Side-chain edits in a minibinder for a Bordetella response regulator

The target is a two-component response regulator from Bordetella trematum, or possibly one domain of it: MSPSLDVIFLAKGDAPHASRLECLHQLGFSVQRCHDLKTLYACQAARPSKLLVLSASGADIQLASWRMRAIAPDIGIVALLRHASSAARIRALQSGADICLPADTDGLELAAILHALLRRMEATRMLPQPAARAATGVAPKRDKACMPDLPQWRLHGSR

The starting design is a 78-residue minibinder: HLSPEERKRRELKAQLEFDVETTKFLMIFKREEYADHARQAAKRSGEAARRVRREGRRVQRRSRRKLRRLRRAIAALS

The two are predicted to dock like this:
């Protein structure tokens, strides 16, 4: 059974990317398209997505990444940068984007990146739970010595 | 307890406050973006860099005017 491959695609200020969006649809993605931050929030509220693609100016990408990371900390964010200088990539990543790509990245490469990002996000959410088997009828606490020493997503910055 | 009119007023005020915050953050990010573009343009010429900085200043002025309009609209709802 294939889970839904929902993605919100923010395309602000530019011509449509019809061939790229069609490619994503053909590869099994359900794409919600929006054109500004308010619509982005409405789309996420109406049908939450695990994936967000941002095609906009660097400043809009920074803002959208920052705002979306605050309300959906675990959302996967791919930034499609029009001016992909090192500084622009750094700013996008620091604002909350997970991956930066050139704005003209084609649909096949974008789809591959989205699948890779989703796989990593799913693996992190499903960290091994060997204590679930060890908790049968004994103690409810987990055996932390058996867990891999993986970083938790406590790096959400929340306090 | 709140009338429908007062509920709509509060919703409009909250929307305007969101727009104020959005504009403030976007100004910060645009300032950084134009500074980066100016540095890149300077590799070609000083005139190219000045043109980019001038455009950045125009963007900031438009944003400040937008903030003033939004803040006046919020005050009118108080």
């Amino acid at each position: 059974m294939s889970p839904s491959l929902d993605v919100i695609f923010l395309a602000k200020g530019d011509a449509p990317h019809a061939s790229r969006l069609e490619c994503l649809h053909q590869l099994g993605f359900s794409v919600q398209r929006c054109h500004d931050l308010k619509t982005l929030y409405a789309c996420q509220a109406a049908r939450p997505s695990k994936l967000l693609v941002l095609s906009a100016s660097g400043a809009d990408i920074q803002l959208a990444s920052w705002r979306m990371r605050a309300i959906a900390p675990d959302i996967g964010i791919v930034a499609l940068l029009r001016h992909a200088s090192s500084a622009a990539r750094i700013r996008a990543l620091q604002s909350g984007a997970d991956i930066c790509l050139p704005a003209d990245t084609d649909g096949l490469e974008l789809a591959a990146i989205l699948h890779a990002l989703l796989r990593r996000m799913e693996a992190t959410r499903m960290l091994p739970q060997p204590a679930a088997r060890a908790a049968t009828g004994v103690a409810p606490k987990r055996d932390k010595a058996c867990m891999p020493d993986l970083p938790q997503w406590r790096l959400h910055g929340s306090r | 307890h709140l009338s429908p009119e007062e509920r709509k007023r509060r919703e409009l005020k909250a929307q305007l406050e969101f727009d104020v915050e959005t504009t403030k953050f976007l100004m910060i990010f645009k300032r950084e973006e134009y500074a980066d573009h100016a540095r890149q343009a300077a590799k070609r010429s000083g005139e190219a860099a000045r043109r980019v900085r001038r455009e950045g200043r125009r963007v900031q002025r438009r944003s400040r005017r937008k903030l003033r309009r939004l803040r006046r609209a919020i005050a009118a709802l108080s």

The binder lays its first helix across a mostly helical site on the target. The site runs from K38 and Y41, past L63 and R67 and the stretch from G58 to Q62, to R91 and the loop residues H83 and S85. Structures and outcomes are all computed, so each change in binding is a prediction and not a measurement. Every trial edits the best design so far, called the parent, and is compared with it.

What does E33W do? The binder's E33 rests against the target's G58 and hydrogen-bonds to the backbone of G58 and A59. The edit is strongly disfavored by the calculation, which finds no reliable placement for the binder. A bulky indole probably cannot replace a carboxylate that accepts hydrogen bonds from the backbone.

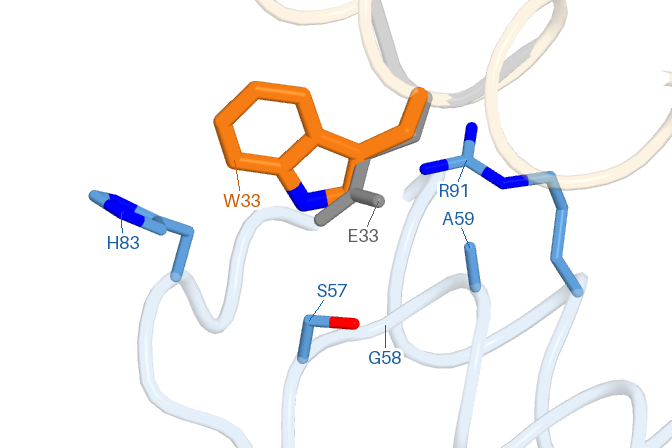
E33W on the parent's pose near target G58 and A59, with the old side chain gray, the new one orange and target residues blue. In every panel, a dashed line is a polar contact in that particular model; some don't hold up in repeat predictions, and the text doesn't count them.

How does E32K+E33L fare? The binder's E32 lies against the target's R91, and E33 holds the backbone at G58 and A59. The result is a large predicted loss, with no dependable pose. A positive charge near R91 and the missing hydrogen bonds are both plausible causes, and this trial cannot separate them.

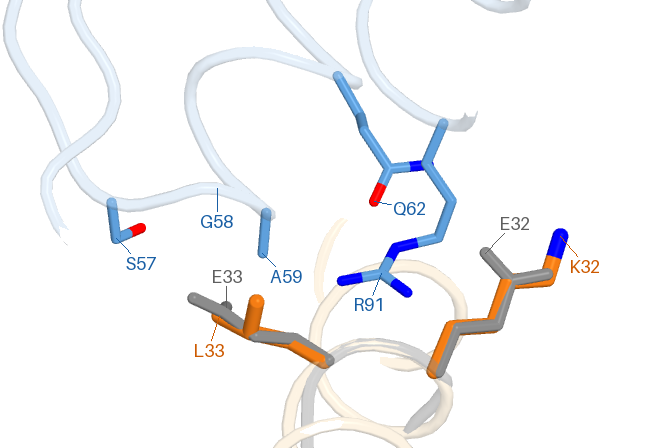
E32K+E33L on the parent's pose, with target G58, A59 and R91.

What about E32R alone? This replaces the binder's glutamate beside the target's R91 and leaves E33 in place. The variant is far inferior by the score, and its position on the target is uncertain. Repulsion from R91 is the likely reason, and would apply to the earlier lysine too.

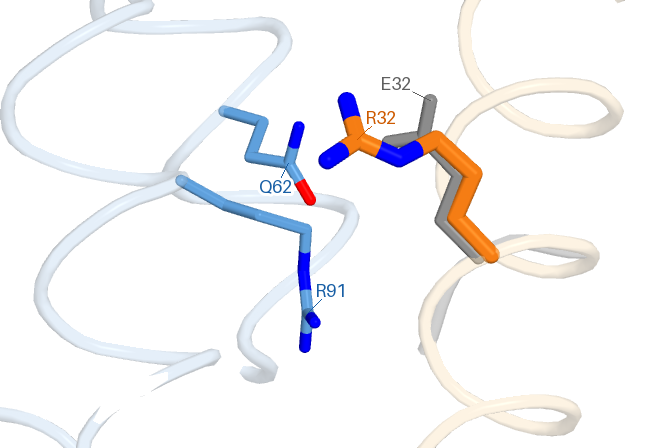
E32R on the parent's pose, with target Q62 and R91.

And E33L alone? The binder keeps E32 and exchanges the glutamate that meets the target's G58 and A59. This is predicted to impair binding severely, and no trustworthy complex emerges. Leucine is much smaller than tryptophan, which suggests that what both lack is the ability to accept backbone hydrogen bonds.

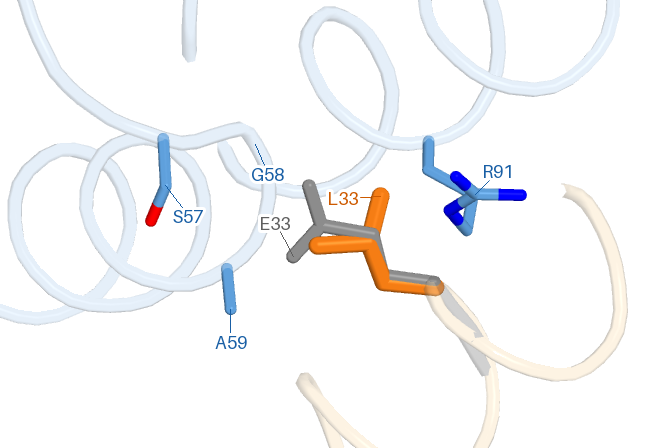
E33L on the parent's pose, with target S57, G58 and A59.

What follows from K30R+D36E, which preserves both charges? The binder's K30 touches the target's A59, while D36 makes a hydrogen bond to S85 and a salt bridge with R91. The calculation disfavors the pair heavily and cannot place the binder with confidence. The extra length of glutamate may upset the fit to S85 and R91, but the larger arginine head group could also be responsible.

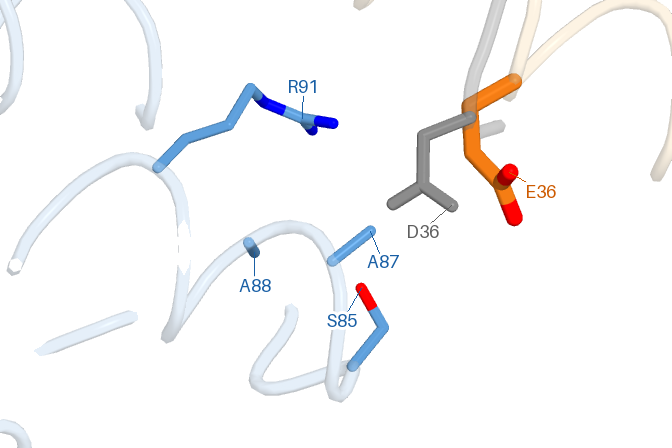
The D36E edit from K30R+D36E, with target S85, A87, A88 and R91.

How does the complex respond to F25Y+L26D? The binder's F25 contacts the target's L63 and W66, and L26 contacts A59 and L63. The pair is predicted to destabilize the complex greatly, leaving no well-defined pose. Burying aspartate on a nonpolar patch near the target's D60 seems costly, though the tyrosine's share is unknown.

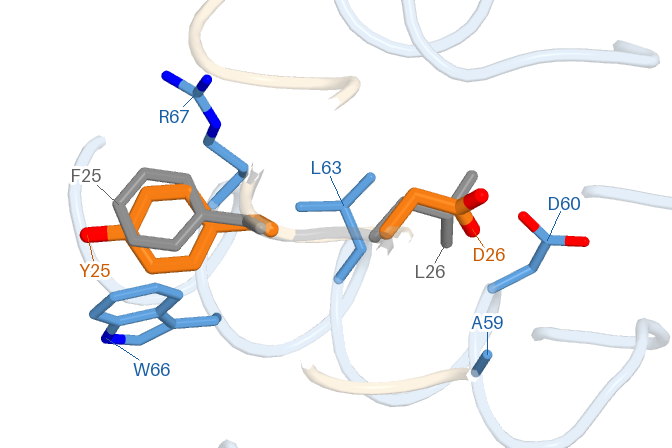
F25Y+L26D on the parent's pose, with target A59, D60, L63 and W66.

What happens with H37R? The binder's H37 sits against the target's H83 at one end of the site. The edit brings a clear predicted gain, and this variant becomes the parent. R37 also lies against H83, while the binder's E33 loses its hydrogen bond to G58 and keeps the one to A59. Arginine's reach may suit the loop better, but the contacts do not explain the gain.

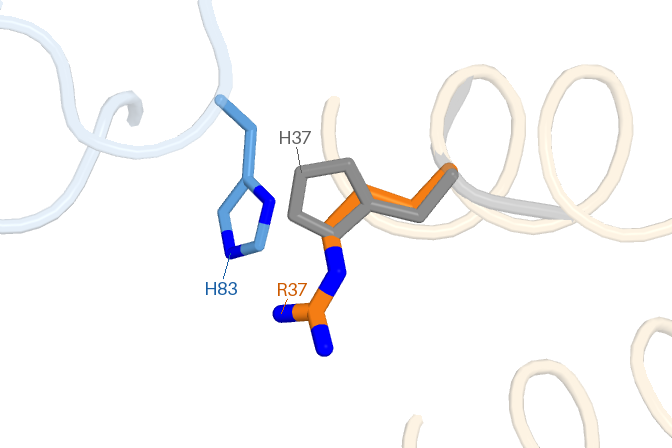
H37R beside target H83, with the old binder laid onto the new pose.

What is the effect of swapping charges with E33R+R37E? The binder's E33 bonds to the backbone of the target's A59, and R37 meets H83. By the score the swap is far inferior, and no credible pose is found. Arginine cannot accept the backbone hydrogen bond, which fits the other edits at 33, although R37E may contribute.

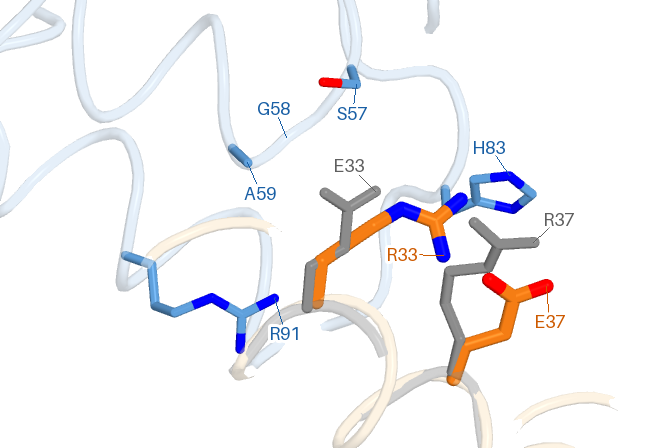
E33R+R37E on the parent's pose, with target G58, A59, H83 and R91.

Does Q15E change anything? The binder's Q15 only grazes the target's K38. The calculation strongly disfavors the edit and yields no reliable complex. An acid near a lysine might be expected to help, and the contacts offer no explanation.

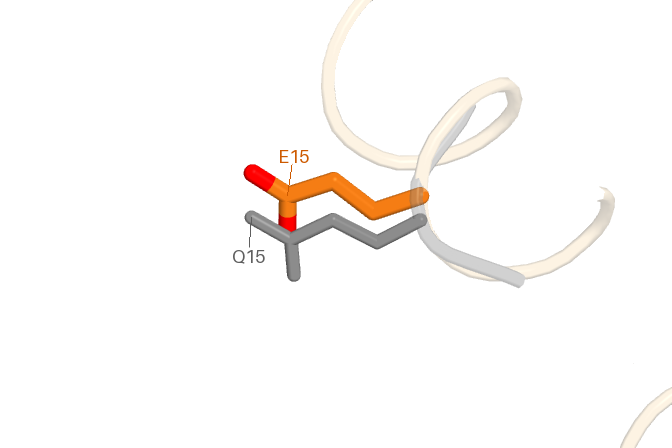
Q15E on the parent's pose, with no target residue close enough to be drawn.

What comes of E21Q? In the parent, the binder's E21 forms a salt bridge with the target's R67. Predicted binding is about unchanged, and the parent stays. Q21 merely brushes the target's R67 and D149, the pose shifts, and the binder's F18 loses contact with K38. This salt bridge appears dispensable.

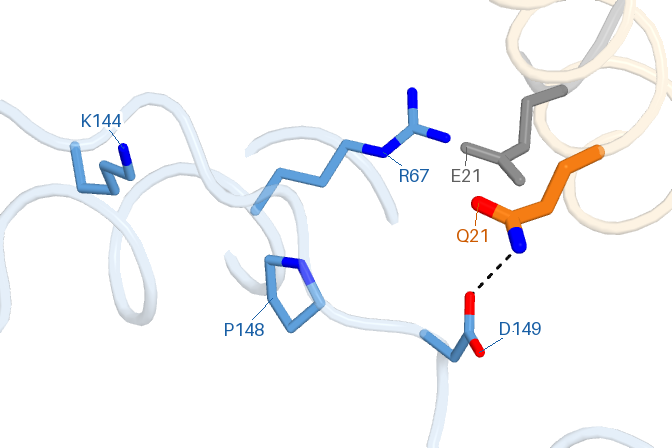
E21Q with target R67, P148 and D149.

How does T22D compare? The binder's T22, hydrogen-bonded to the target's R67 in the starting design, has only light contact with L63 and R67 in the parent. The edit is predicted to improve binding and is carried forward. D22 sits against L63 and forms a salt bridge with R67, although the binder's F18 loses contact with K38. A short acid probably has the right reach to pair with the arginine while fitting beside the leucine.

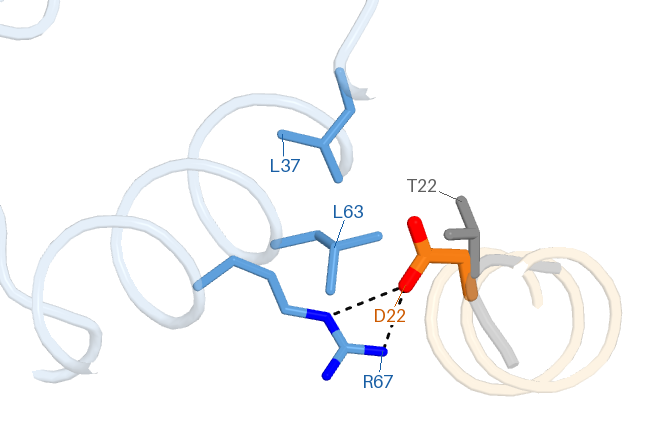
T22D with target L37, L63 and R67.

What does F29V do? The binder's F29 spans the target's A59, Q62 and L63. The outcome is a large predicted loss. V29 reaches only A59, and the pose shifts. The binder's F18 gains a backbone hydrogen bond to R67 and F25 meets Q62, but contacts between E21 and R67, L26 and D60, and E33 and G58 disappear. Valine seems too small to cover the surface under the ring.

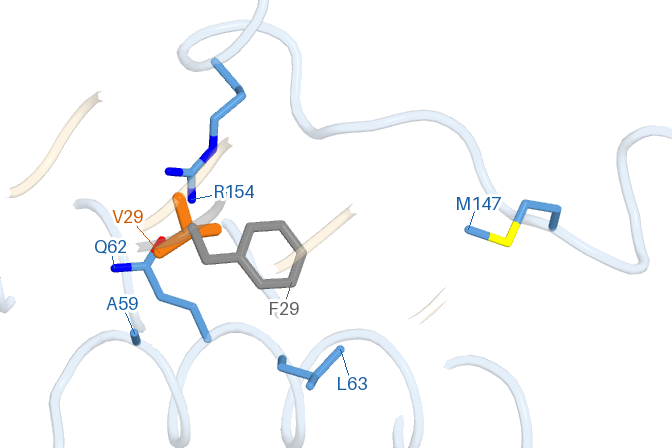
F29V with target A59, Q62 and L63.

Does it matter if leucine becomes its isomer, in L26I? The binder's L26 lies against the target's A59, D60 and L63. The variant is inferior by the score. I26 touches the same residues, so the contacts alone do not account for the difference. Branching closer to the backbone may fit this spot less well.

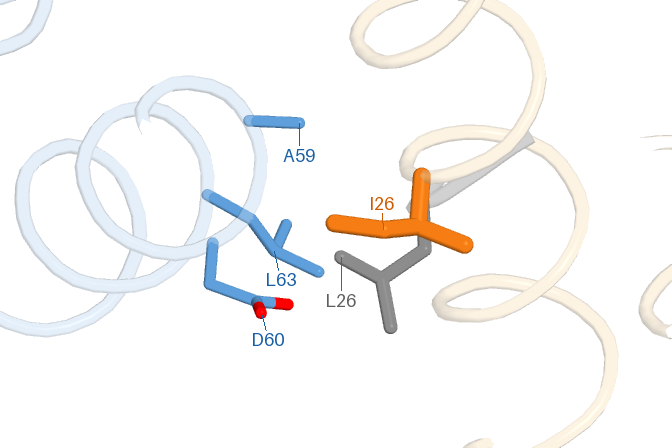
L26I with target A59, D60 and L63.

What about F29R? Here a long, charged side chain replaces the binder's ring over the target's A59, Q62 and L63. The edit is predicted to destabilize the complex sharply, and the binder has no dependable placement. Taken with valine, this suggests that the position needs both size and a nonpolar face.

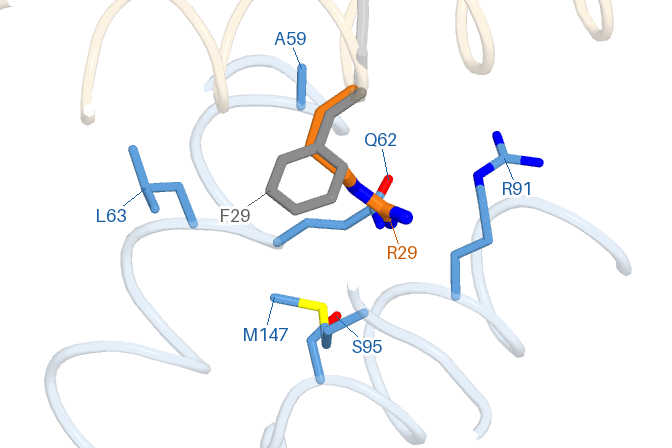
F29R on the parent's pose, with target A59, Q62, L63 and R91.

How does L26Y+R37H fare? The binder's L26 contacts the target's A59, D60 and L63, and its R37 contacts H83. The pair is disfavored by the calculation. Y26 keeps only A59, H37 scarcely reaches H83, and the pose shifts, with the binder's E33 leaving G58. Tyrosine may fit poorly in leucine's place, but undoing the earlier gain at 37 could also explain the result.

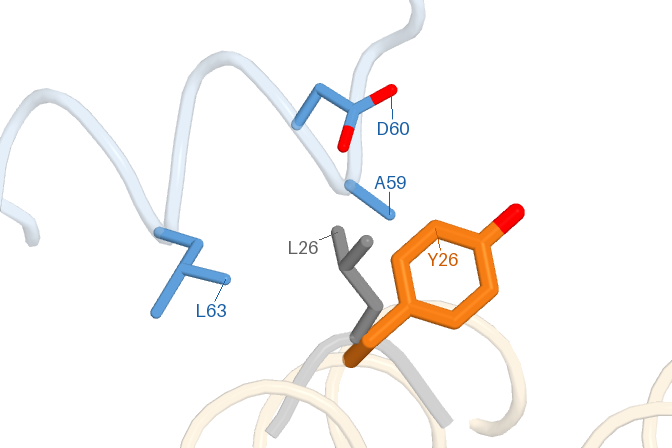
The L26Y edit from L26Y+R37H, with target A59, D60 and L63.

What follows from F18Q+L26R? The binder's F18 rests on the target's Y41 and R67, and L26 on A59, D60 and L63. Together the edits are predicted to impair binding. Q18 barely reaches R67, while R26 forms a salt bridge with D60 but comes close to the target's positive K12. The binder's K30 gains a hydrogen bond to S57, and E33 loses contact with G58. The new polar contacts apparently do not repay the lost nonpolar ones, though neither edit is isolated.

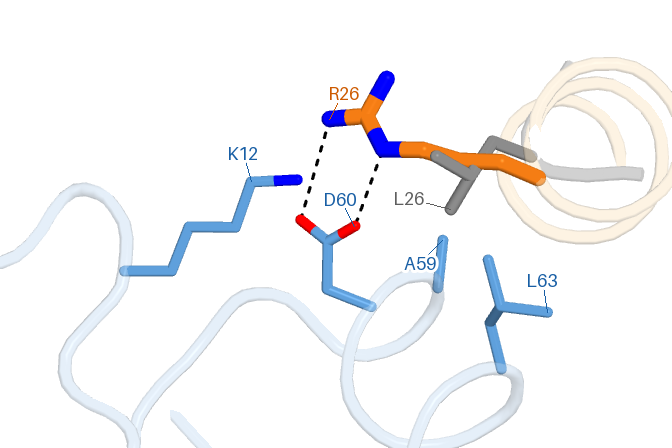
The L26R edit from F18Q+L26R, with target K12, A59, D60 and L63.

What happens with D22Y? The binder's D22 touches the target's L63 and pairs with R67. The predicted loss is large, and the calculation settles on no reliable pose. Tyrosine removes the salt bridge and probably crowds a space that accommodates the smaller threonine and aspartate.

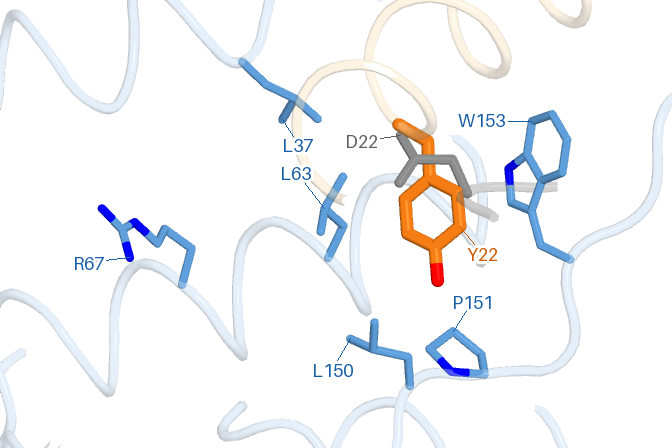
D22Y with target L37, L63 and R67.

And F29E? An acid now replaces the binder's phenylalanine against the target's A59, Q62 and L63. It is far inferior by the score, with no trustworthy placement. Since valine and both kinds of charge all give predicted losses, broad nonpolar coverage is the likeliest need here.

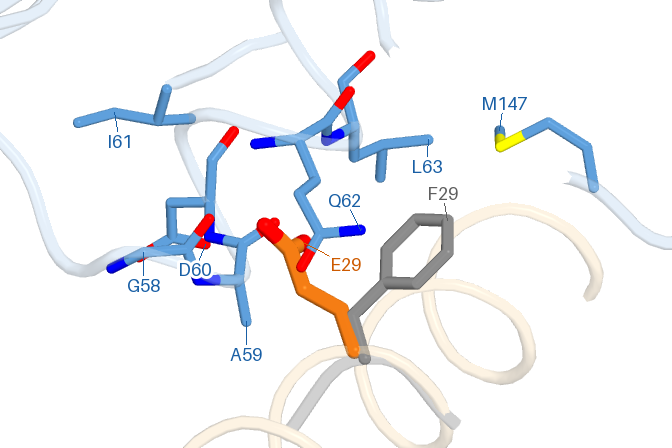
F29E on the parent's pose, with target A59, D60, Q62 and L63.

What is the effect of F25L+Q60M? In the parent, the binder's F25 only skims the target's L63 and R67, and its Q60, on the second helix, has no steady target contact. The pair is predicted to stabilize the complex and becomes the parent. L25 settles against L63, while M60 likewise has no steady contact. The binder's E32 regains contact with R91, and E21 loses its salt bridge with R67. Leucine may fit L63 more snugly, but methionine could act through the binder's own fold, so neither edit can take the credit alone.

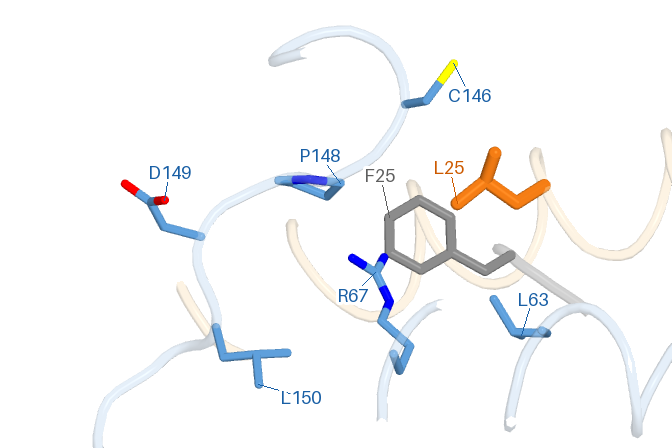
The F25L edit from F25L+Q60M, with target L63, R67 and P148.

The best design overall carries T22D+F25L+H37R+Q60M. It is far superior to the starting design by the score, and its interface is predicted with confidence. Its sequence is: HLSPEERKRRELKAQLEFDVEDTKLLMIFKREEYADRARQAAKRSGEAARRVRREGRRVMRRSRRKLRRLRRAIAALS

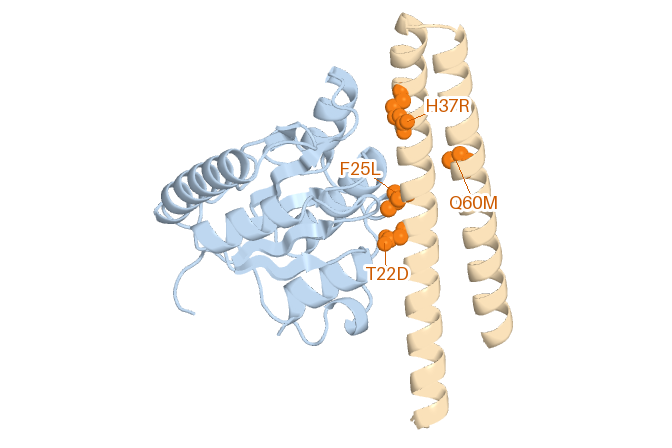
The whole final complex, with the target pale blue, the binder pale orange and the side chains that differ from the start as orange spheres.

The predictions favor a nonpolar center over the target's A59, Q62 and L63. On the binder, that means a large aromatic ring at 29 and leucine at 26, where even isoleucine gives a predicted loss. Leucine at 25 and phenylalanine at 18, the latter against the target's Y41 and R67, extend this surface, though both positions were only edited alongside others.

Around that center, the predictions favor acids facing the target's basic residues and backbone. The binder's D22 pairs with R67, E32 lies beside R91, and E33 bonds to the backbone of A59. Its D36 bridges S85 and R91, with less direct evidence, and D19 pairs with K38 but is untested. Arginine is favored over histidine at binder position 37, against H83, while the charge at 21 seems optional.

On the binder, the calculations argue against a positive charge at 32, a large ring at 22, a small or charged residue at 29, and a side chain at 33 that cannot accept the backbone hydrogen bond. They also disfavor glutamate at 15, so a nearby positive charge on the target is not by itself reason enough to add an acid.